# Fitting a nanobody to a surface of methionines, aromatics and backbone

How does a binder hold a site where flexible methionines and greasy rings lie beside polar backbone and charged side chains? The target here, a polyhydroxyalkanoic acid system protein from Hymenobacteraceae, poses that problem to a nanobody.

Target sequence: MAKTLQYEGIKPEAFDQMKSKLKSFGLDLRENSGGFSEKGVSGKYNYSPENESLVLDELSVGFPASMMLSLDSLQQRMTEIVVQYGGRPKQ

Starting nanobody: QVKLEESGGGLVQAGRSLRLSCAASEHLDNFLAAGWFRQAPGKERESVAVINLRSGRTSYADSVKGRFTISRDNAKKTLYLQMNSLKPEDTAVYYCAAFDPENALNPSWGQGTQVTVSS

This is the structural model for those sequences.
């Protein structure tokens, strides 16, 4: 079963700012879409500027990050960042 | 900002053992986890061993399981890596890392200590 997070209401300027915040957390999202893999945290993302939506898919937390992060805590952190920049979770 | 200082590296023959130390400038209980990473020339830094400092739980990269052991001495504010049955492919600079709660994927790093394993 794939883990998917869906967010909406993220304006393009906000997404650029979110990328900087995520980079300081340790996740480098350089494009509008792609993959990330850092210290055992991996996933895929797709930001649609037209729909102001961000989808995070195939999220996984493995070694070594699993020693201090759970998938649930990663989800909570991602949601906090999205909300900080004006977005919201999609129902 | 925590300071981490690794020591104990050197040149050692394959099959022998080496123990690395990492002295921290503050108490290890201030962190969620600490670990050892390594970087061979021309390669990316990779995880070797991590200990959860709250629970004491340890985990290792598959390539070192059964040979390497991470441990700590809270009184000395020191993290250790016992490396047994060393192989030439273990040759790398070894870095100590400390993970705090707010920036879990951006640990504090030591300066590194060179380990060279000759055949």
């Amino acid at each position: 079963m794939a883990k998917t997070l869906q967010y909406e209401g993220i304006k393009p300027e906000a997404f650029d700012q979110m990328k900087s915040k995520l980079k300081s957390f340790g996740l480098d999202l350089r494009e509008n879409s792609g993959g990330f893999s850092e210290k055992g945290v991996s996933g895929k993302y797709n930001y649609s500027p037209e729909n102001e939506s961000l989808v995070l898919d195939e999220l996984s937390v493995g070694f070594p990050a699993s020693m201090m992060l759970s998938l649930d805590s990663l989800q909570q952190r991602m949601t906090e960042i999205v909300v900080q920049y004006g977005g919201r979770p999609k129902q | 900002q925590v300071k981490l200082e690794e020591s104990g590296g050197g040149l050692v023959q394959a099959g022998r053992s080496l123990r690395l130390s990492c002295a921290a400038s503050e108490h290890l209980d201030n962190f969620l986890a600490a670990g050892w990473f390594r970087q061979a020339p021309g390669k990316e830094r990779e995880s070797v061993a991590v200990i959860n400092l709250r629970s004491g739980r340890t985990s290792y990269a598959d390539s070192v399981k059964g040979r390497f052991t991470i441990s700590r001495d809270n009184a000395k504010k020191t993290l250790y890596l016992q490396m047994n049955s060393l192989k030439p492919e273990d040759t790398a600079v070894y870095y100590c890392a400390a993970f705090d709660p707010e920036n879990a994927l951006n640990p504090s790093w030591g300066q590194g200590t060179q380990v060279t394993v000759s055949s």

Every structure and outcome below is computed, and none has been measured. Numbering runs sequentially along each chain, rather than by an antibody scheme. All edits are to the binder, and each variant is built on and compared with the incumbent, the best design so far.

## Ile51Trp, Asn52Met, Ser59Ile

Problem: In CDR2, Ile51 grazes target Met67, Asn52 hydrogen-bonds to its backbone, and Ser59 packs against target Phe63 and Met67. Does a greasier loop suit them?

Solution: The variant is predicted to be very damaging, with no reliable pose. Methionine cannot replace asparagine's hydrogen bond, which may contribute.

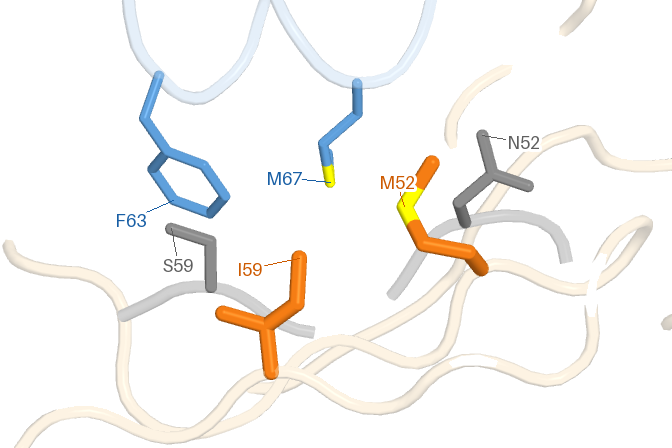
Asn52Met and Ser59Ile by target Phe63 and Met67, with old side chains gray, new ones orange and target residues blue. The close-ups each come from a single predicted structure, whose polar contacts are dashed; some don't hold up in repeat predictions, and the text doesn't count them.

## Ser59Tyr, Leu105Phe, Asn106Ala

Problem: CDR3's Leu105 packs against target Phe25, Gly26, Leu27 and Val41, while Asn106 hydrogen-bonds to target Ser24's backbone. What happens when both change along with Ser59?

Solution: The modelled interaction gets far weaker, and placement is uncertain. Phenylalanine may fit leucine's niche poorly, and alanine has no polar side chain.

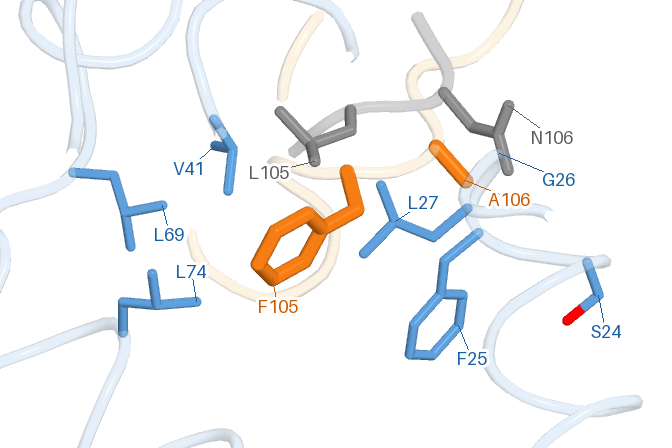
Leu105Phe and Asn106Ala near target Ser24, Phe25, Leu27 and Val41.

## Ala33Asn, Thr58Ser, Ser59Val

Problem: CDR1's Ala33 rests on target Met68, while Thr58 brushes target Met67 and Ser59 packs against it. Are these modest edits accepted?

Solution: They are predicted to be strongly deleterious, leaving no dependable pose. A larger, polar asparagine may sit badly against methionine.

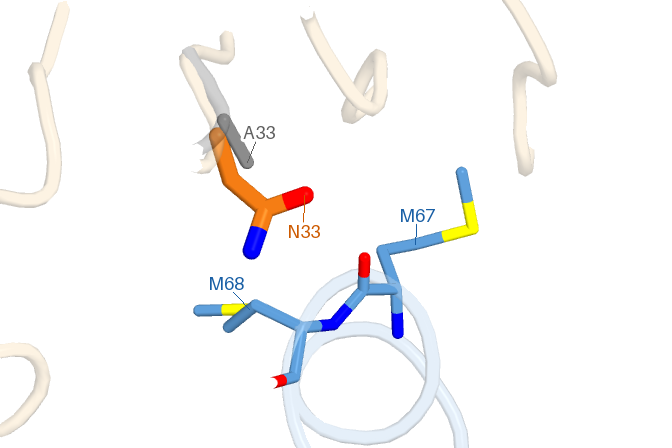
Ala33Asn, laid onto the earlier pose, near target Met67 and Met68.

## Leu32Pro, Ser59Leu

Problem: Leu32 packs against target Met68, and Ser59 against target Phe63 and Met67. How do proline and leucine fare?

Solution: The pair is predicted to be neutral, so the incumbent stays. Leu59 keeps serine's partners and binder Asn52 gains packing on target Met67, perhaps offsetting the loss of Leu32's contact and Asn106's bond to target Ser24.

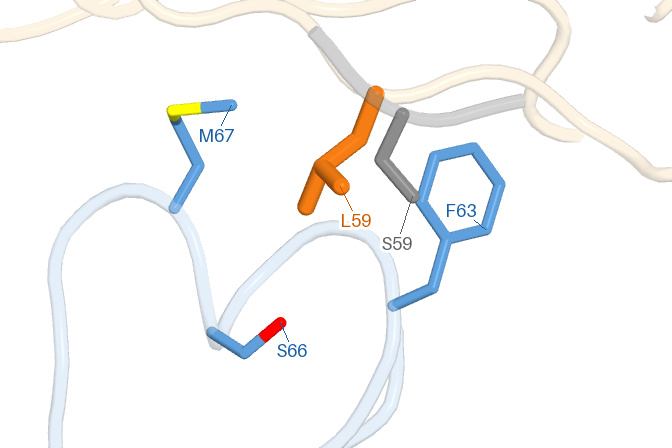
Ser59Leu beside target Phe63, Ser66 and Met67.

## Arg57Tyr, Ser59Leu

Problem: Arg57 and Ser59 both lie against target Met67. What if Leu59 is paired with tyrosine at 57?

Solution: This is predicted to weaken binding sharply, and no pose is convincing. Since Leu59 was tolerated with another partner, suspicion falls on the rigid ring replacing a flexible arginine.

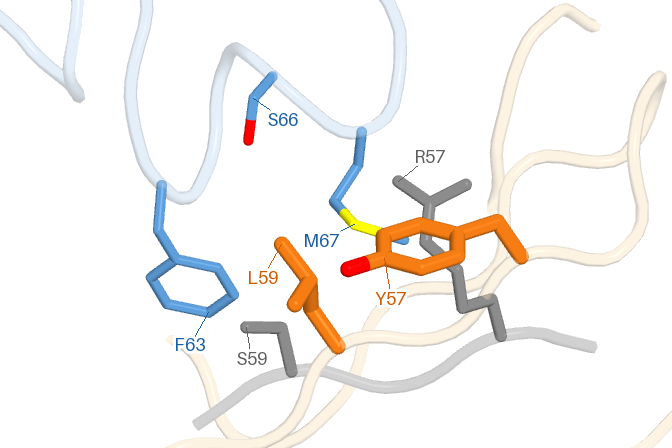
Ser59Leu and Arg57Tyr beside target Phe63, Ser66 and Met67.

## Val50Tyr, Arg57Ser, Leu105Trp

Problem: Val50 packs against target Phe63, Pro64 and Met67, Arg57 against target Met67, and Leu105 around target Phe25. Is there room for two rings alongside a shorter residue 57?

Solution: The combination is predicted to be very harmful. Without a trustworthy pose, crowding at two already packed positions is only a guess.

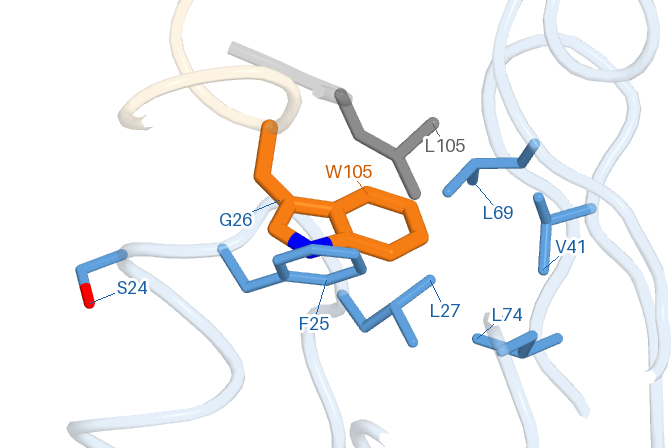
Leu105Trp, laid onto the earlier pose, near target Phe25, Leu27 and Val41.

## Leu32Phe, Thr58Phe

Problem: Leu32 contacts target Met68, and Thr58 skims target Met67. Methionine often pairs well with aromatics, but does it here?

Solution: The modelled interaction gets weaker, and the pose becomes doubtful. Either ring may be too bulky for its position.

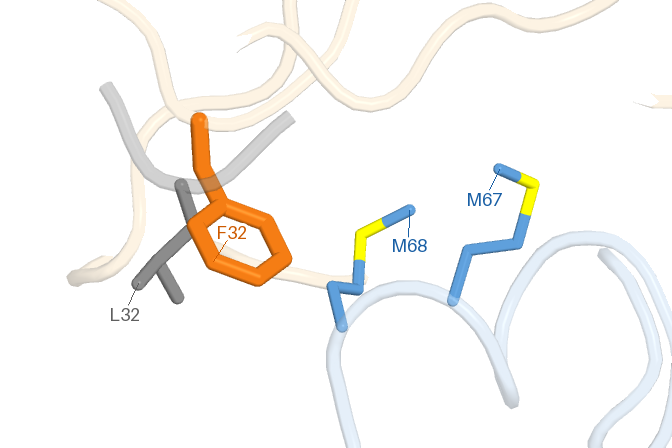
Leu32Phe near target Met67 and Met68.

## Glu102Phe, Asn103Leu, Leu105His

Problem: In CDR3, Glu102 and Asn103 graze target Phe25, while Leu105 packs against it. What comes of swapping their polar and greasy characters?

Solution: Binding is predicted to weaken greatly, with no settled pose. Histidine probably makes a poor substitute among leucine's nonpolar neighbours.

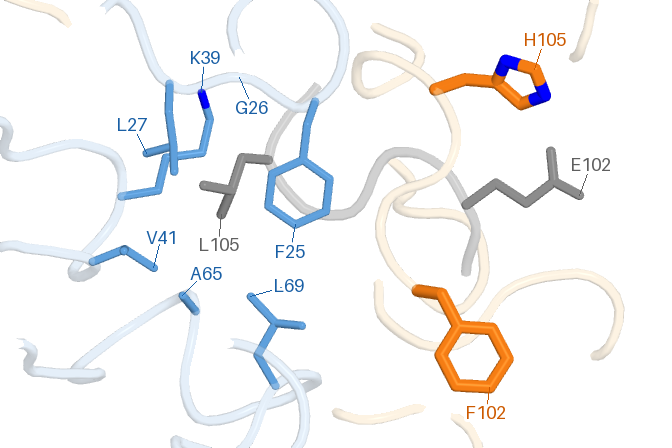
Leu105His and Glu102Phe, laid onto the earlier pose, near target Phe25, Leu27 and Val41.

## Leu32Ile, Leu53Thr, Pro101Ser

Problem: Leu32 touches target Met68, whereas Leu53 and Pro101 make no lasting contact. Do edits at the margins matter?

Solution: Together they are predicted to be beneficial, and this variant becomes the incumbent. Ile32 holds target Met68, Ser101 brushes target Phe25 and Arg77, and binder Val50 loses target Phe63. These contacts do not explain the gain.

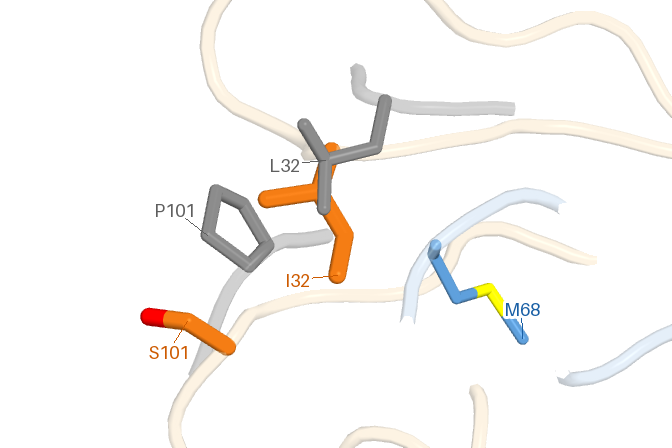
Leu32Ile and Pro101Ser, with target Met68.

## Ser59Ile, Ala104Trp, Leu105Lys

Problem: Ser59 meets target Phe63 and Met67, while Ala104 and Leu105 both pack against target Phe25 and Leu69. Can these spots take more bulk and a charge?

Solution: The edits are predicted to be severely damaging, and no clear pose emerges. Tryptophan may overfill alanine's space, and burying lysine is usually costly.

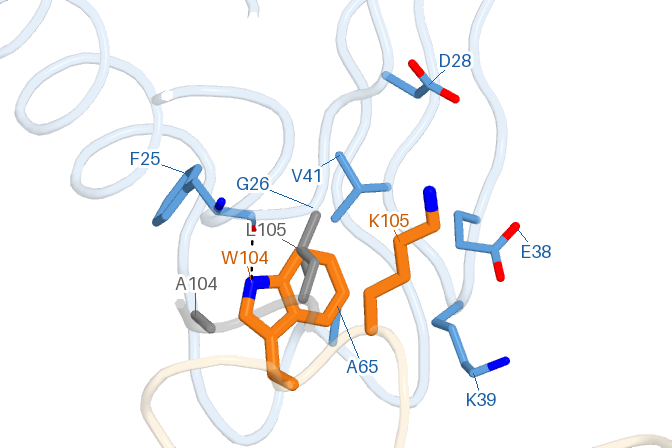
Leu105Lys and Ala104Trp near target Phe25, Glu38, Lys39 and Val41.

## Ala33Gly, Asn103Arg

Problem: Ala33 packs against target Met68, and Asn103 now against target Ser24. What follows from shrinking one and lengthening the other?

Solution: The pair is predicted to be advantageous and is carried forward. Both new residues touch the target only lightly. Binder Phe37 trades target Pro64 for Lys39, Val50 gains target Met68, and Leu105 trades target Leu69 for Glu38, so a subtle reseating may be responsible.

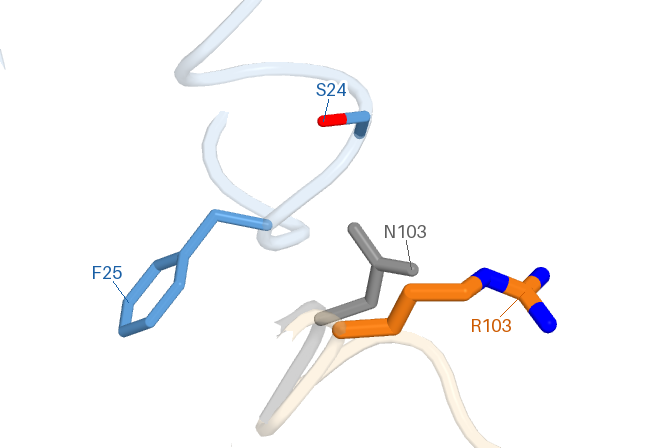
Asn103Arg beside target Ser24 and Phe25.

## Asp100Thr, Glu102Gly

Problem: Asp100 has no steady contact, and Glu102 skims target Phe25 and Arg77. What does removing both CDR3 acids do?

Solution: The modelled interaction gets stronger, giving a new incumbent. Thr100 stays clear of the target, and Gly102 makes only glancing contacts. Binder Phe37 and Val50 return to target Pro64 and Phe63, giving up their recent gains. Glycine may let the loop settle, though neither edit is tested alone.

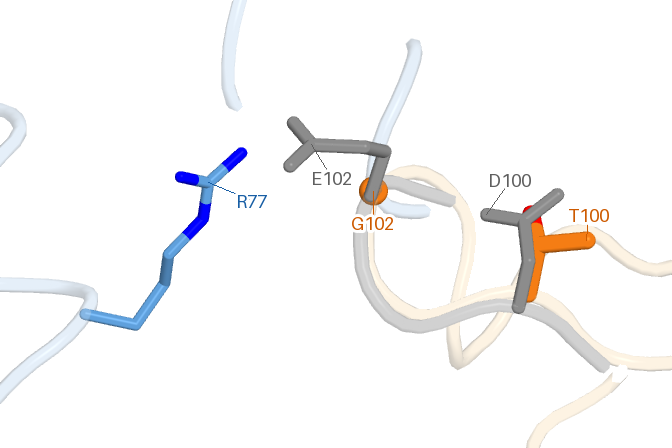
Glu102Gly and Asp100Thr, with target Arg77.

## Thr58Ser, Ser101Gly, Asn106Tyr

Problem: Thr58 and Ser101 graze target Met67 and Phe25 respectively, while Asn106 hydrogen-bonds to the backbone of target Ser24 and Phe25. Can tyrosine stand in, alongside two trims?

Solution: The variant is predicted to be highly deleterious, with no reliable placement. Tyrosine probably cannot reproduce asparagine's short reach to the backbone.

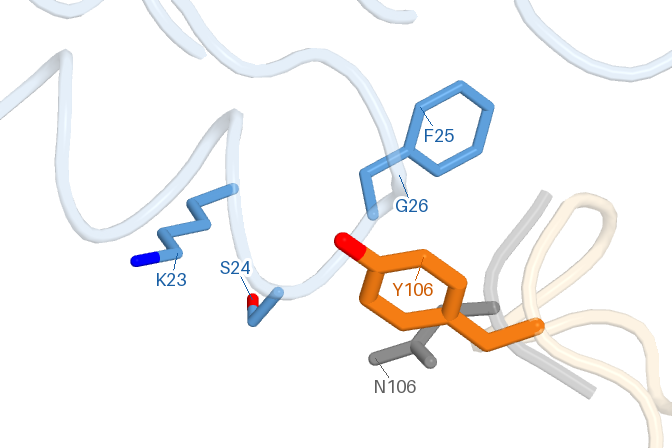
Asn106Tyr near target Lys23, Ser24, Phe25 and Gly26.

## Gly102Tyr, Asn106Ser

Problem: Gly102 skims target Ser24, Phe25 and Arg77, and Asn106 bonds to the target backbone. How do a ring and a smaller polar group fare?

Solution: A large weakening of binding is predicted, and the pose is uncertain. Serine may fall short of its partner, or tyrosine may disturb the loop.

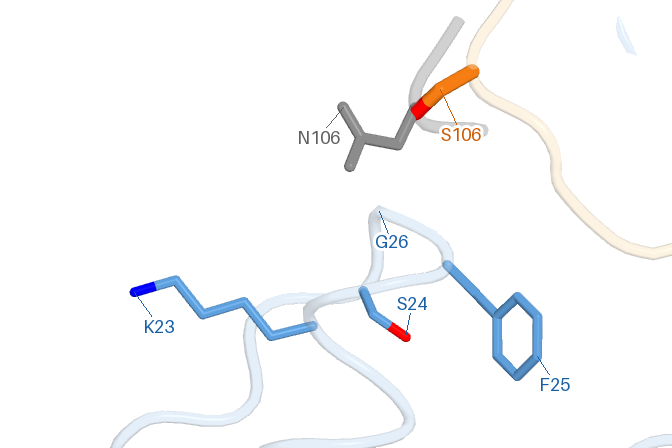
Asn106Ser near target Lys23, Ser24, Phe25 and Gly26.

## Arg57Lys, Ser101Thr, Leu105Ile

Problem: Arg57 now only brushes target Met67, and Ser101 target Phe25. Leu105 packs against that phenylalanine and shares a backbone hydrogen bond with it. Are close chemical relatives interchangeable?

Solution: These edits are predicted to be very harmful. Lys57 still brushes target Met67, but Thr101 loses contact, Ile105 loses both links to target Phe25, and binder Ala104 loses target Leu69. Branching nearer the backbone at 105 may displace the loop.

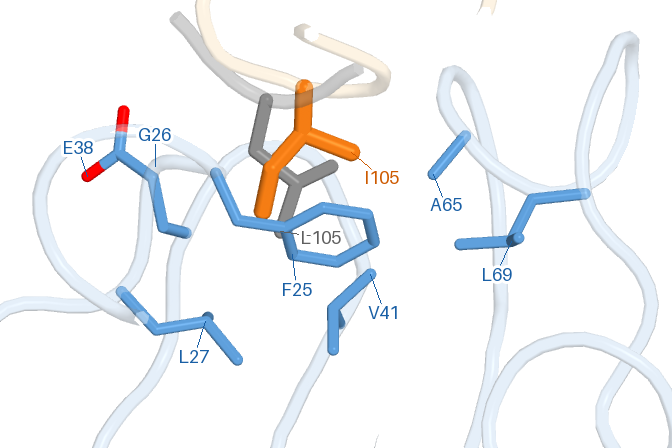
Leu105Ile near target Phe25, Gly26, Leu27 and Val41.

## Gly102Leu, Leu105Tyr

Problem: Gly102 lightly touches target Phe25, while Leu105 nestles among target Phe25, Leu27 and Val41. Can both grow?

Solution: The modelled interaction gets much weaker, with no credible pose. CDR3 may lack room for the added bulk.

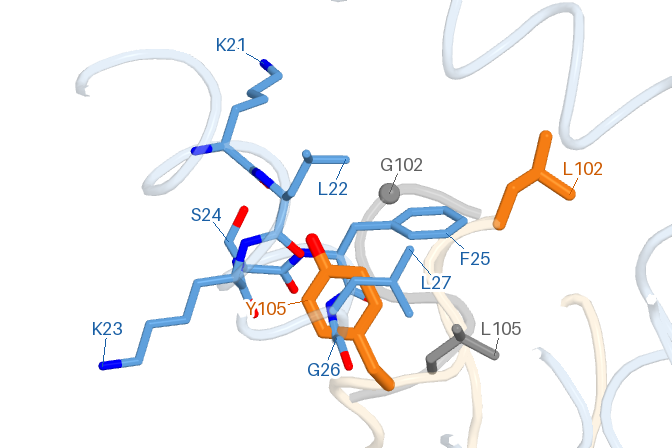
Leu105Tyr and Gly102Leu, laid onto the earlier pose, near target Ser24, Phe25 and Leu27.

## Thr58Ser, Ser101Thr, Leu105Pro

Problem: Thr58 and Ser101 sit at the interface's edge, and Leu105 bonds to target Phe25 through its backbone. What does proline do in this company?

Solution: The variant is predicted to be strongly damaging, and it docks differently. Pro105 has no steady contact, Ser58 grazes target Gly86, and Thr101 target Gln76 and Glu80. Proline's missing backbone NH may help unseat the loop.

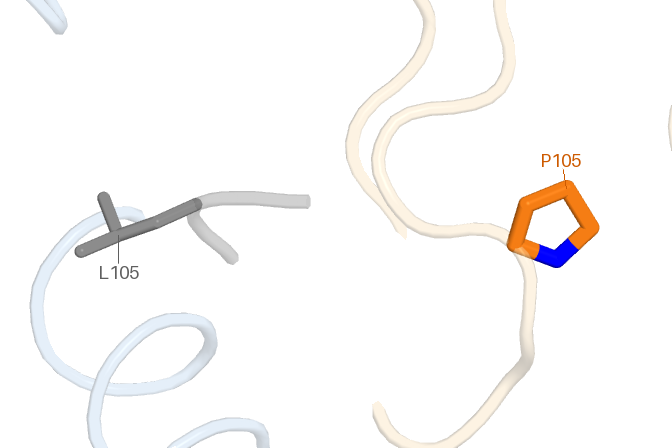
Leu105Pro, with the old binder laid onto the new pose and no target residue close enough to draw.

## Ser59Arg, Ser101Arg

Problem: Ser59 packs against target Phe63 and Met67, and Ser101 grazes target Phe25. Do two long, positive side chains fit?

Solution: The pair is predicted to strengthen binding and becomes the incumbent. Arg59 keeps serine's partners, and Arg101 forms a salt bridge with target Glu80. That bridge may outweigh repulsion from nearby target Arg77 and Leu105's lost backbone bond to target Lys39, though the two edits cannot be separated.

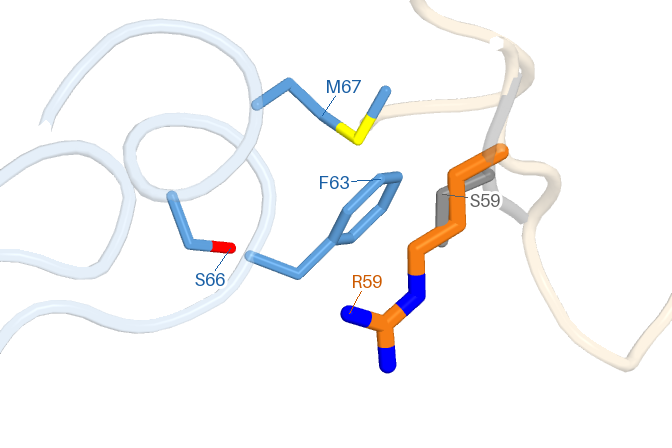
Ser59Arg beside target Phe63, Ser66 and Met67.

## What the target wants

The best design is this last incumbent, predicted to bind far better than the start, with a confidently modelled interface. It carries Leu32Ile, Ala33Gly, Leu53Thr, Ser59Arg, Asp100Thr, Pro101Arg, Glu102Gly and Asn103Arg.

Final sequence: QVKLEESGGGLVQAGRSLRLSCAASEHLDNFIGAGWFRQAPGKERESVAVINTRSGRTRYADSVKGRFTISRDNAKKTLYLQMNSLKPEDTAVYYCAAFTRGRALNPSWGQGTQVTVSS

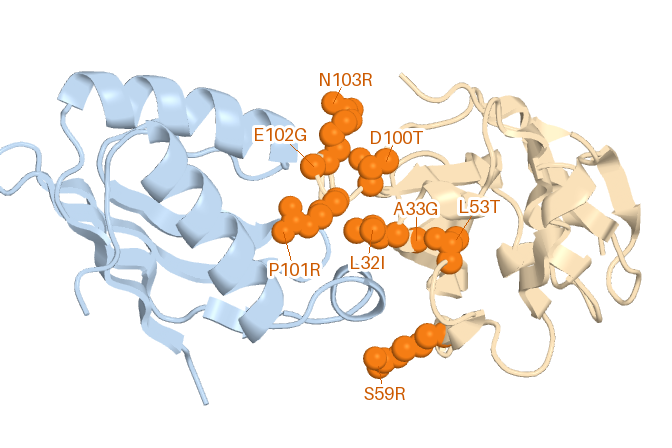
The final complex, with the target pale blue, the binder pale orange and side chains that differ from the start as orange spheres.

The predictions favor a CDR3 that keeps small Ala104, Leu105 and Asn106 against the target stretch from Ser24 to Leu27, combining nonpolar packing with hydrogen bonds to backbone. Every variant replacing binder residue 105 or 106 fares far worse, although each also carries other edits.

On the target's Phe63, Pro64, Met67 and Met68 patch, they favor aliphatic Ile32 and Val50, Asn52 for its hydrogen bond, and the long stems of Arg57 and Arg59. Binder Phe37 and Ser47 add framework packing there, while Phe99, Pro107 and Trp109 rest on target Lys39.

At the rim, the predictions favor glycine at binder positions 33 and 102, fewer CDR3 acids, and an arginine at 101 reaching target Glu80, all as parts of combined edits. They argue against new aromatic rings, which appear only in losing variants, and against charge, proline or even isoleucine in place of Leu105.